The target is a DUF1795 domain-containing protein from an unclassified Nocardioides.

Target sequence: MSERVHFYAYGTGVSLELPAGFEQVEDGETTATYAELGDAAAVGPQTPALQIRVVGAVPEQDPDGAATVARLADQLAGSGILLGRTDRVVDQCPVTTVEIERDGSYLHLSAAAADGRLLTFAGRGNAAASFTVWDIAIESTRFITL

Starting minibinder sequence: MRRRRRRFFFRARLSEEEFVRIYLYLLFGPVETDDGYIIDIDIRPKFEGDEIDAYFYIEIRRR

Backbone model:
């Protein structure tokens, strides 16, 4: 059984669900971070965490952002050993996820385009099994109109 | 008591590979150096084909 908690990141314009035990550790204008801290005071290298960033604007030549999302995802995929790729439409927005292994870490990296903004979601874990947590988070995502 | 904080703005043209390397380096918080500084970088890319016209806003402060 897993309980899920719903989070709102109003600066980045996103809501999503994460398992119980995650806390919002950062909610800024362009960045939101969620971590399963347990007893730790801060996010460390071993802490399961998801970070959302607004990384720019969708170019005028690609107004729905799908080509830009795909190209950013291709670059993210090339940064490590590619374990998987998933293209989704989430809340009517294009979201492409790549799963990579890089420097002993398992990264779940998604690029998205919503309301003229380019976003990334980065989930870090110690094992490929952690990708399921991040998949659920992506699938639960809603993009908030600011 | 004085707080030491330096702020920089500059532009750079990056390949997509260079952008991704910087993005991955900055994941999950500001960079802390071994000599006690915190480097907080906000990169704002503008994607133009396979190149990126990036604006950097950098704050360096003592821990």
């Amino acid at each position: 059984m897993s309980e899920r908690v719903h989070f709102y990141a109003y600066g980045t314009g996103v809501s999503l669900e994460l398992p119980a035990g995650f806390e919002q550790v950062e909610d800024g204008e362009t960045t939101a971070t969620y971590a399963e801290l347990g007893d730790a005071a801060a996010v460390g290298p071993q802490t399961p965490a998801l970070q959302i960033r607004v990384v720019g604007a969708v170019p005028e030549q690609d107004p729905d952002g799908a080509a830009t999302v795909a190209r950013l995802a291709d670059q993210l995929a090339g940064s490590g050993i590619l374990l998987g790729r998933t293209d989704r439409v989430v809340d009517q927005c294009p979201v492409t996820t790549v799963e990579i292994e890089r420097d002993g870490s398992y990264l779940h990296l998604s690029a998205a385009a919503a309301d003229g903004r380019l976003l990334t979601f980065a989930g870090r874990g110690n094992a490929a099994a952690s990708f399921t947590v991040w998949d659920i988070a992506i699938e639960s995502t809603r993009f908030i109109t600011l | 008591m004085r707080r030491r904080r330096r702020r920089f703005f500059f532009r750079a043209r990056l390949s997509e590979e260079e952008f991704v390397r910087i993005y991955l380096y900055l994941l999950f918080g500001p960079v802390e150096t071994d000599d006690g500084y915190i480097i907080d970088i906000d990169i704002r890319p503008k994607f133009e084909g396979d190149e990126i016209d990036a604006y950097f806003y950098i704050e360096i402060r003592r821990r």

Every structure and binding effect here is computed rather than measured, so any of them could be mistaken.

In the starting binder, Phe28 sits in a loop, rests against the target's Ala49, Leu50, Gln51, Ala122 and Arg124, and hydrogen-bonds to Gln51 through its backbone. What is the expected effect of mutating Phe28 to Val?

Result: It is expected to diminish binding, so the starting design remains the parent, the best design so far. The mutant cannot be placed on the target with confidence. A short, branched side chain probably cannot cover the surface that the flat ring spans.

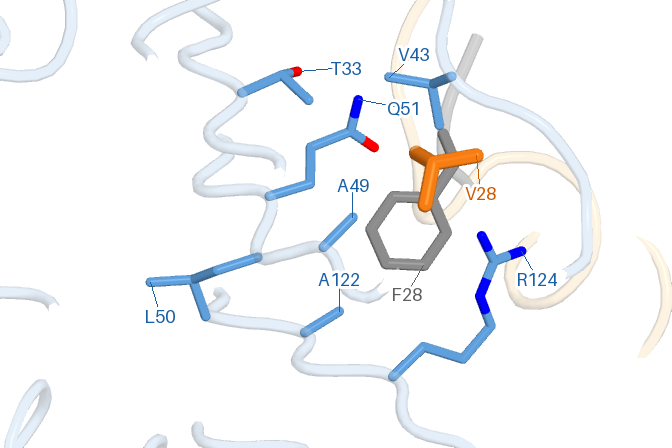
Phe28 to Val near target Ala49, Gln51, Ala122 and Arg124, with the old side chain in gray, the new one in orange and target residues in blue. The close-ups each come from a single predicted structure, whose polar contacts are dashed; the text goes by what most predictions agree on, which may be fewer bonds.

Next door in the same loop, the binder's Leu27 leans on target Ala122. How would the binder fare with Leu27 changed to Gln?

Result: Likely worse than the parent, which stays. No reliable bound arrangement emerges. Alanine offers only a methyl group as its side chain, which plausibly suits a greasy partner better than a polar amide.

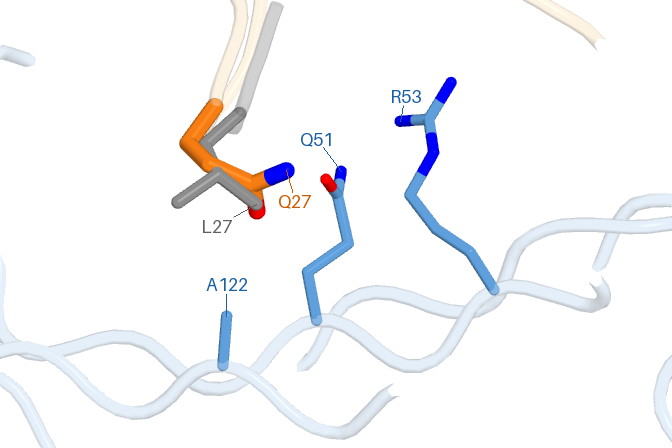
Leu27 to Gln, with target Gln51, Arg53 and Ala122.

Would mutating Leu27 to His, putting a ring in place of the leucine beside target Ala122, compromise the binder's hold?

Result: Yes, it likely would, and Leu27 is kept. Again the complex is too uncertain to read contacts from. Glutamine and histidine differ in shape but are both polar, which suggests that this spot prefers a hydrophobic side chain.

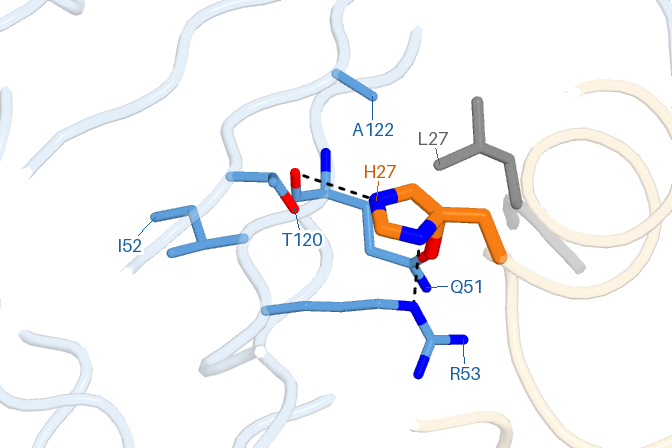
Leu27 to His, with target Gln51, Arg53, Thr120 and Ala122.

Back at the binder's Phe28, the ring lies across target strand residues including Ala49, Gln51 and Ala122. Would Phe28 to Leu hurt the grip?

Result: Yes, it is predicted to weaken binding, and the parent is unchanged. The model settles on no trustworthy docking. Leucine is greasy and larger than valine, so hydrophobicity alone seems insufficient, and the ring's shape probably matters.

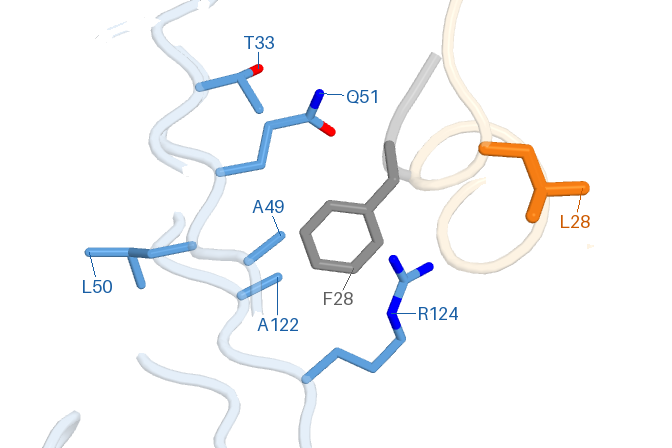
Phe28 to Leu, with target Ala49, Leu50, Gln51, Ala122 and Arg124.

Pro45, in the binder's third strand, touches target Val55. Does Pro45 to Gly make a stronger or weaker binder than the parent?

Result: Stronger, by prediction, and this becomes the new parent. Gly45 forms backbone-to-backbone hydrogen bonds with Val55 and Ala57 in a target strand. Proline has no amide hydrogen to donate and its ring restricts the backbone, so removing it probably lets the two strands pair.

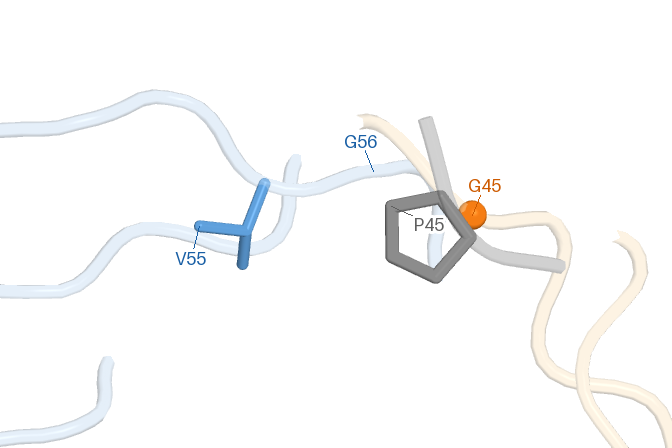
Pro45 to Gly, with target Val55 and Gly56.

On that same binder strand, Asp42 hydrogen-bonds to target Thr30 and forms a salt bridge with Arg53. In the model, does Asp42 to Glu tighten or loosen the complex?

Result: Neither; modelled binding is about the same, so Asp42 stays. The longer glutamate keeps the bond to Thr30 but loses the salt bridge, hinting that this charge pair contributes little.

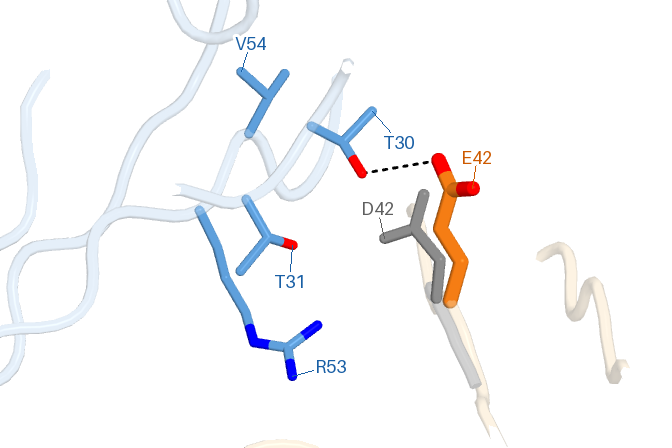
Asp42 to Glu, with target Thr30, Thr31, Arg53 and Val54.

Leu26, at the end of the binder's first helix, hydrogen-bonds to target Arg53 through its backbone. What should we expect from Leu26 to Ser?

Result: It is expected to enhance binding, and Ser26 is carried forward. The backbone bond remains and the serine side chain also hydrogen-bonds to Arg53, while the binder's Asp42 loses its salt bridge to that arginine. A side chain with a polar group may be a better neighbour for the charged arginine than a purely greasy one.

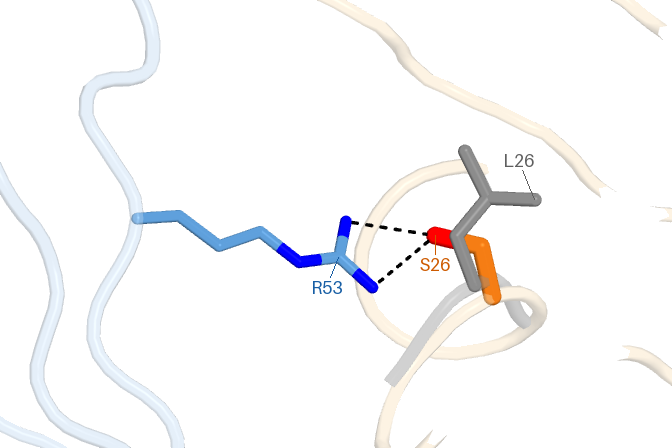
Leu26 to Ser, with target Arg53.

Arg44, in the binder's third strand, lies against target Thr30 and Val55. Were the binder to carry Arg44 to Tyr, how would it compare with the parent?

Result: Likely better, and Tyr44 joins the parent. The tyrosine settles against Val55 and Gly56, and elsewhere the binder's Tyr23 gains a backbone hydrogen bond to target Arg53. Glycine leaves the target's backbone exposed, and a flat ring may cover that patch better than a flexible, charged chain.

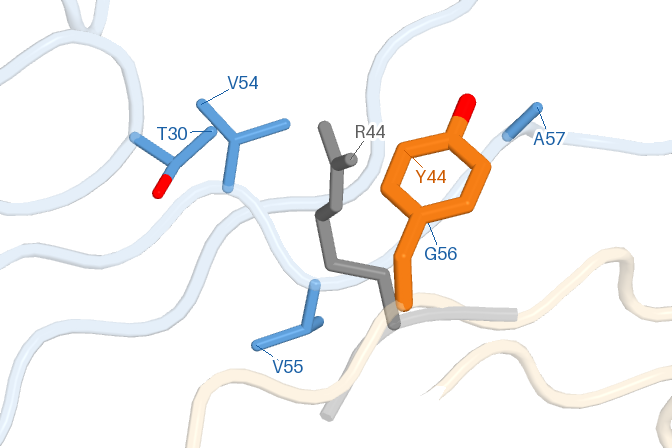
Arg44 to Tyr, with target Thr30, Val55, Gly56 and Ala57.

In a binder loop, the backbone of Gly49 hydrogen-bonds to target Arg71. Is Gly49 to His likely to compromise the hold?

Result: Unlikely; the hold probably stays the same, and Gly49 is retained. Histidine only grazes target Gln61 and Arg71, and the backbone bond is gone. That bond may be of modest value, or the light new contacts may offset its loss.

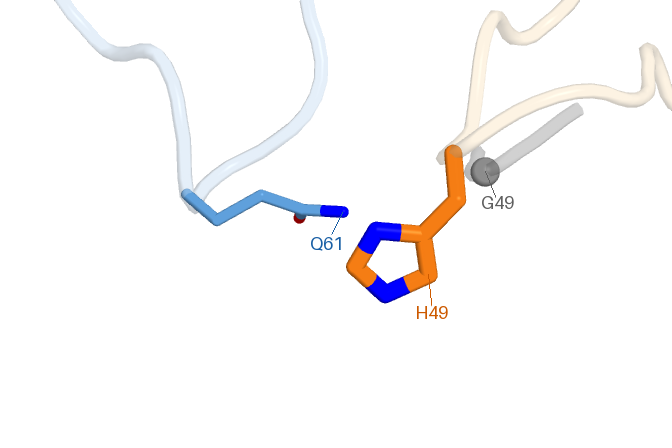
Gly49 to His, with target Gln61.

Phe19, on the binder's first helix, contacts target Val55 in the current parent. Would Phe19 to Leu hurt the grip?

Result: Yes, predicted binding weakens, so Phe19 stays. Leucine makes no lasting contact with the target, and the binder's Tyr44 also loses touch with Val55, although its Phe47 picks up target Pro59. The larger ring may both reach Val55 and help organize the aromatic residues around it.

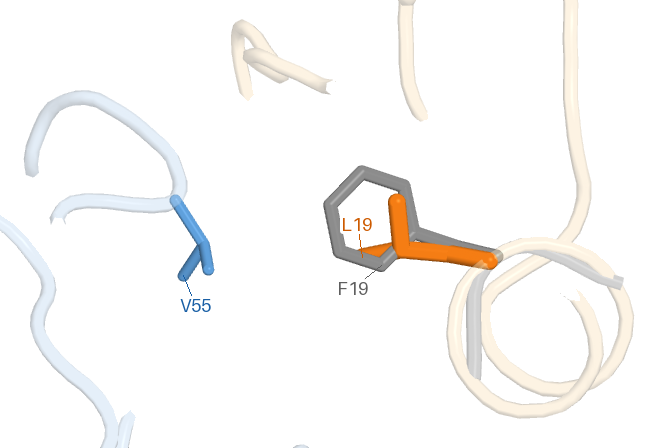
Phe19 to Leu, with target Val55.

The binder's Phe28 now touches target Gly123 as well as Ala49, Leu50, Gln51, Ala122 and Arg124. Is the Phe28 to Tyr variant a stronger or weaker binder?

Result: Weaker in the prediction, and phenylalanine is kept. Tyrosine preserves the backbone bond to Gln51 and adds hydrogen bonds to the backbone of Ala122 and Arg124, but loses contact with Leu50 and Gly123. The hydroxyl probably shifts the ring, and its new bonds may not repay the cost of shedding water. With valine and leucine also predicted to be worse, the site looks closely fitted to phenylalanine.

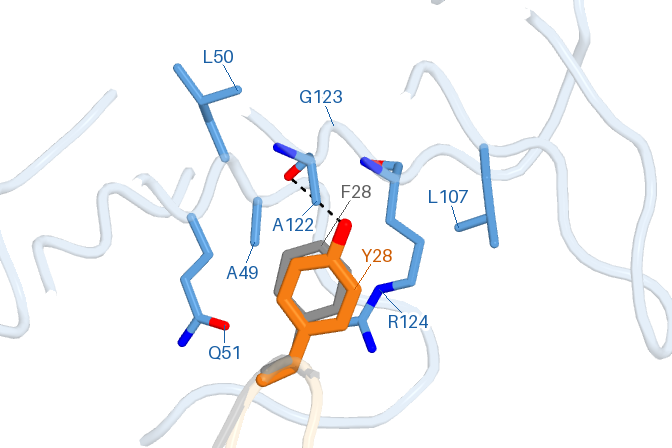
Phe28 to Tyr, with target Ala49, Leu50, Gln51, Ala122, Gly123 and Arg124.

Glu16, on the binder's first helix, forms a salt bridge with target Arg71 and touches Gln75. Does Glu16 to Leu tighten or loosen the modelled complex?

Result: It tightens the modelled complex, and Leu16 enters the parent. Leucine nestles against Arg71, Leu72 and Gln75 on the target's helix, and the binder's Glu17 now touches Gln75 too. Arginine and glutamine have hydrocarbon stems, and covering these along with Leu72 is plausibly worth more than a salt bridge that competes with water.

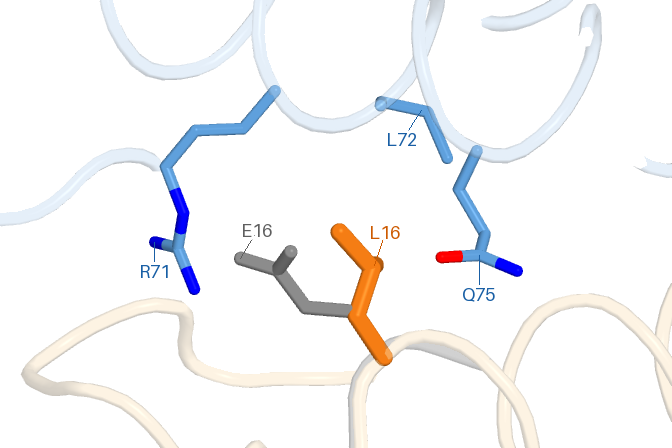
Glu16 to Leu, with target Arg71, Leu72 and Gln75.

The binder's loop residue Gly29 just brushes target Gln51. What effect is Gly29 to Glu expected to have?

Result: Essentially none on predicted binding, so Gly29 remains. The glutamate forms a salt bridge with target Arg124, but the binder's Phe28 loses contact with Leu50. The gain and the loss may cancel.

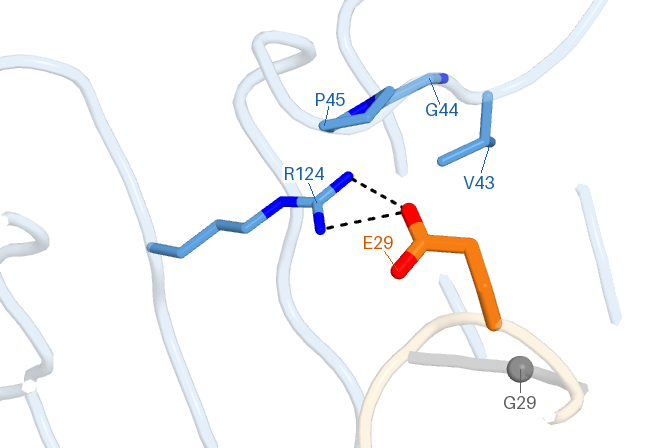
Gly29 to Glu, with the target's Val43, Gly44, Pro45 and Arg124.

Lys46, in the binder's third strand, makes only glancing contact with target Ala57. How would a binder with Lys46 changed to Tyr fare?

Result: Likely on par with the parent, which keeps its lysine. Tyrosine rests more fully on Ala57, but covering so small a side chain apparently adds little.

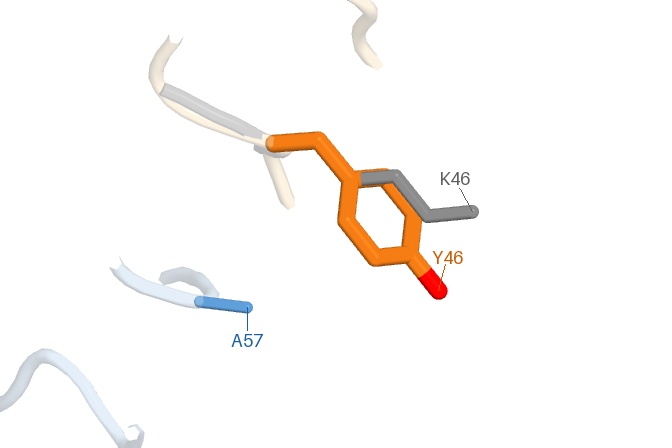
Lys46 to Tyr, with target Ala57.

Glu59, in the binder's fourth strand, has no persistent contact with the target. Would Glu59 to Asp compromise the hold?

Result: Probably not; the predicted hold is about the same, and Glu59 stays. Aspartate does not engage the target either, as one might expect when an acid away from the interface is simply shortened.

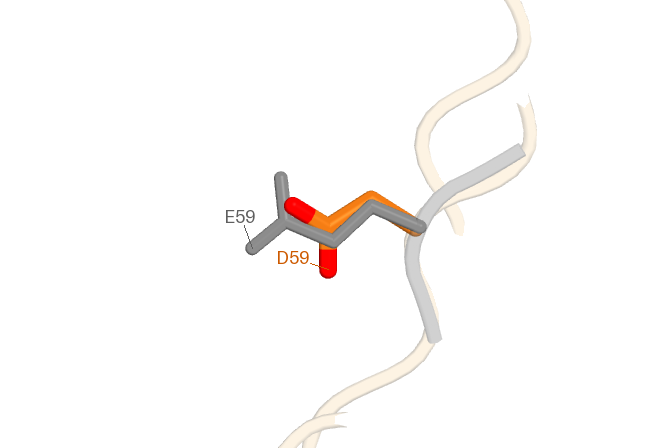
Glu59 to Asp, with no target residue near enough to show.

In the current parent, the side chain of the binder's Ser26 hydrogen-bonds to target Arg53. Would Ser26 to Tyr hurt the grip?

Result: No, predicted binding holds steady, and Ser26 is retained. Tyrosine bonds to Arg53 through its backbone instead, so neither small size nor serine's own hydrogen bond seems essential. Both residues are more polar than the original leucine, but the contacts do not fully explain why they fare alike.

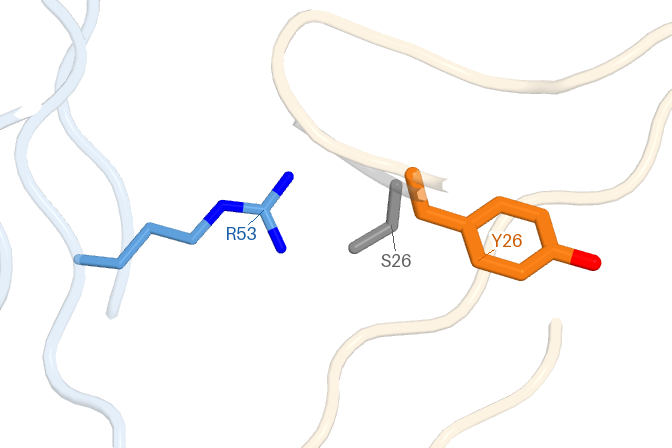
Ser26 to Tyr, with target Arg53.

Phe9, in the binder's first strand, makes no regular contact with the target. Is Phe9 to Tyr a stronger or weaker binder than the parent?

Result: Neither; it is predicted to be about level, and Phe9 stays. Tyrosine also remains clear of the target, so its hydroxyl presumably has little bearing on the interface.

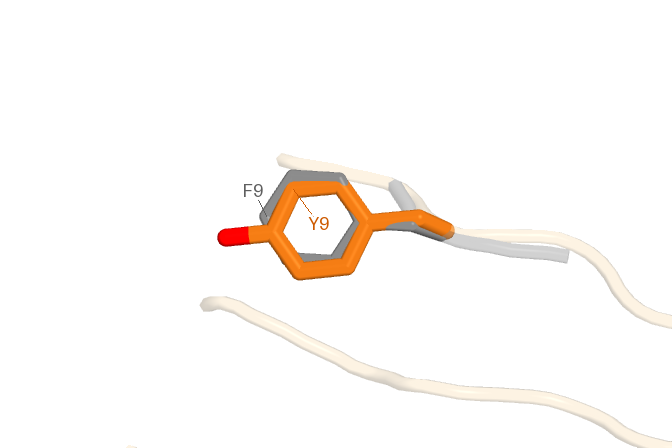
Phe9 to Tyr, with no target residue close enough to draw.

The best design overall combines Pro45 to Gly, Leu26 to Ser, Arg44 to Tyr and Glu16 to Leu. It is predicted to bind far better than the starting design, and its interface is modelled with confidence.

Final sequence: MRRRRRRFFFRARLSLEEFVRIYLYSLFGPVETDDGYIIDIDIYGKFEGDEIDAYFYIEIRRR

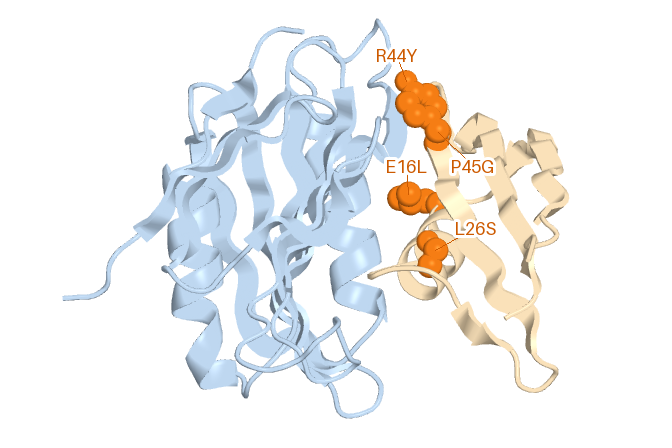
The whole final complex, with the target in pale blue, the binder in pale orange and the side chains that differ from the start as orange spheres.

For this target, the predictions favor well-fitted hydrophobic contacts and backbone pairing. The binder's loop does best with phenylalanine at position 28, over the target's Ala49 to Gln51 and Ala122 to Arg124, and with a greasy leucine at 27, against Ala122. The binder's first helix benefits from leucine at 16, against target Arg71, Leu72 and Gln75, and phenylalanine at 19, against Val55. Beside target Arg53, serine or tyrosine suits binder position 26. The binder's Val20, Tyr23, Leu24 and Phe47 also line the modelled interface, though no round tests them.

Along the target strand from Val55 to Ala57, the predictions favor an aromatic ring at binder position 44 and a residue at 45 whose backbone is free to pair, here glycine. They argue against proline at 45, polar side chains at 27, a smaller leucine at 19, and valine, leucine or even tyrosine at 28. They also give little reason to chase salt bridges: adding one to target Arg124 or losing one to Arg53 leaves predicted binding level, and trading the one to Arg71 for hydrophobic contact improves it.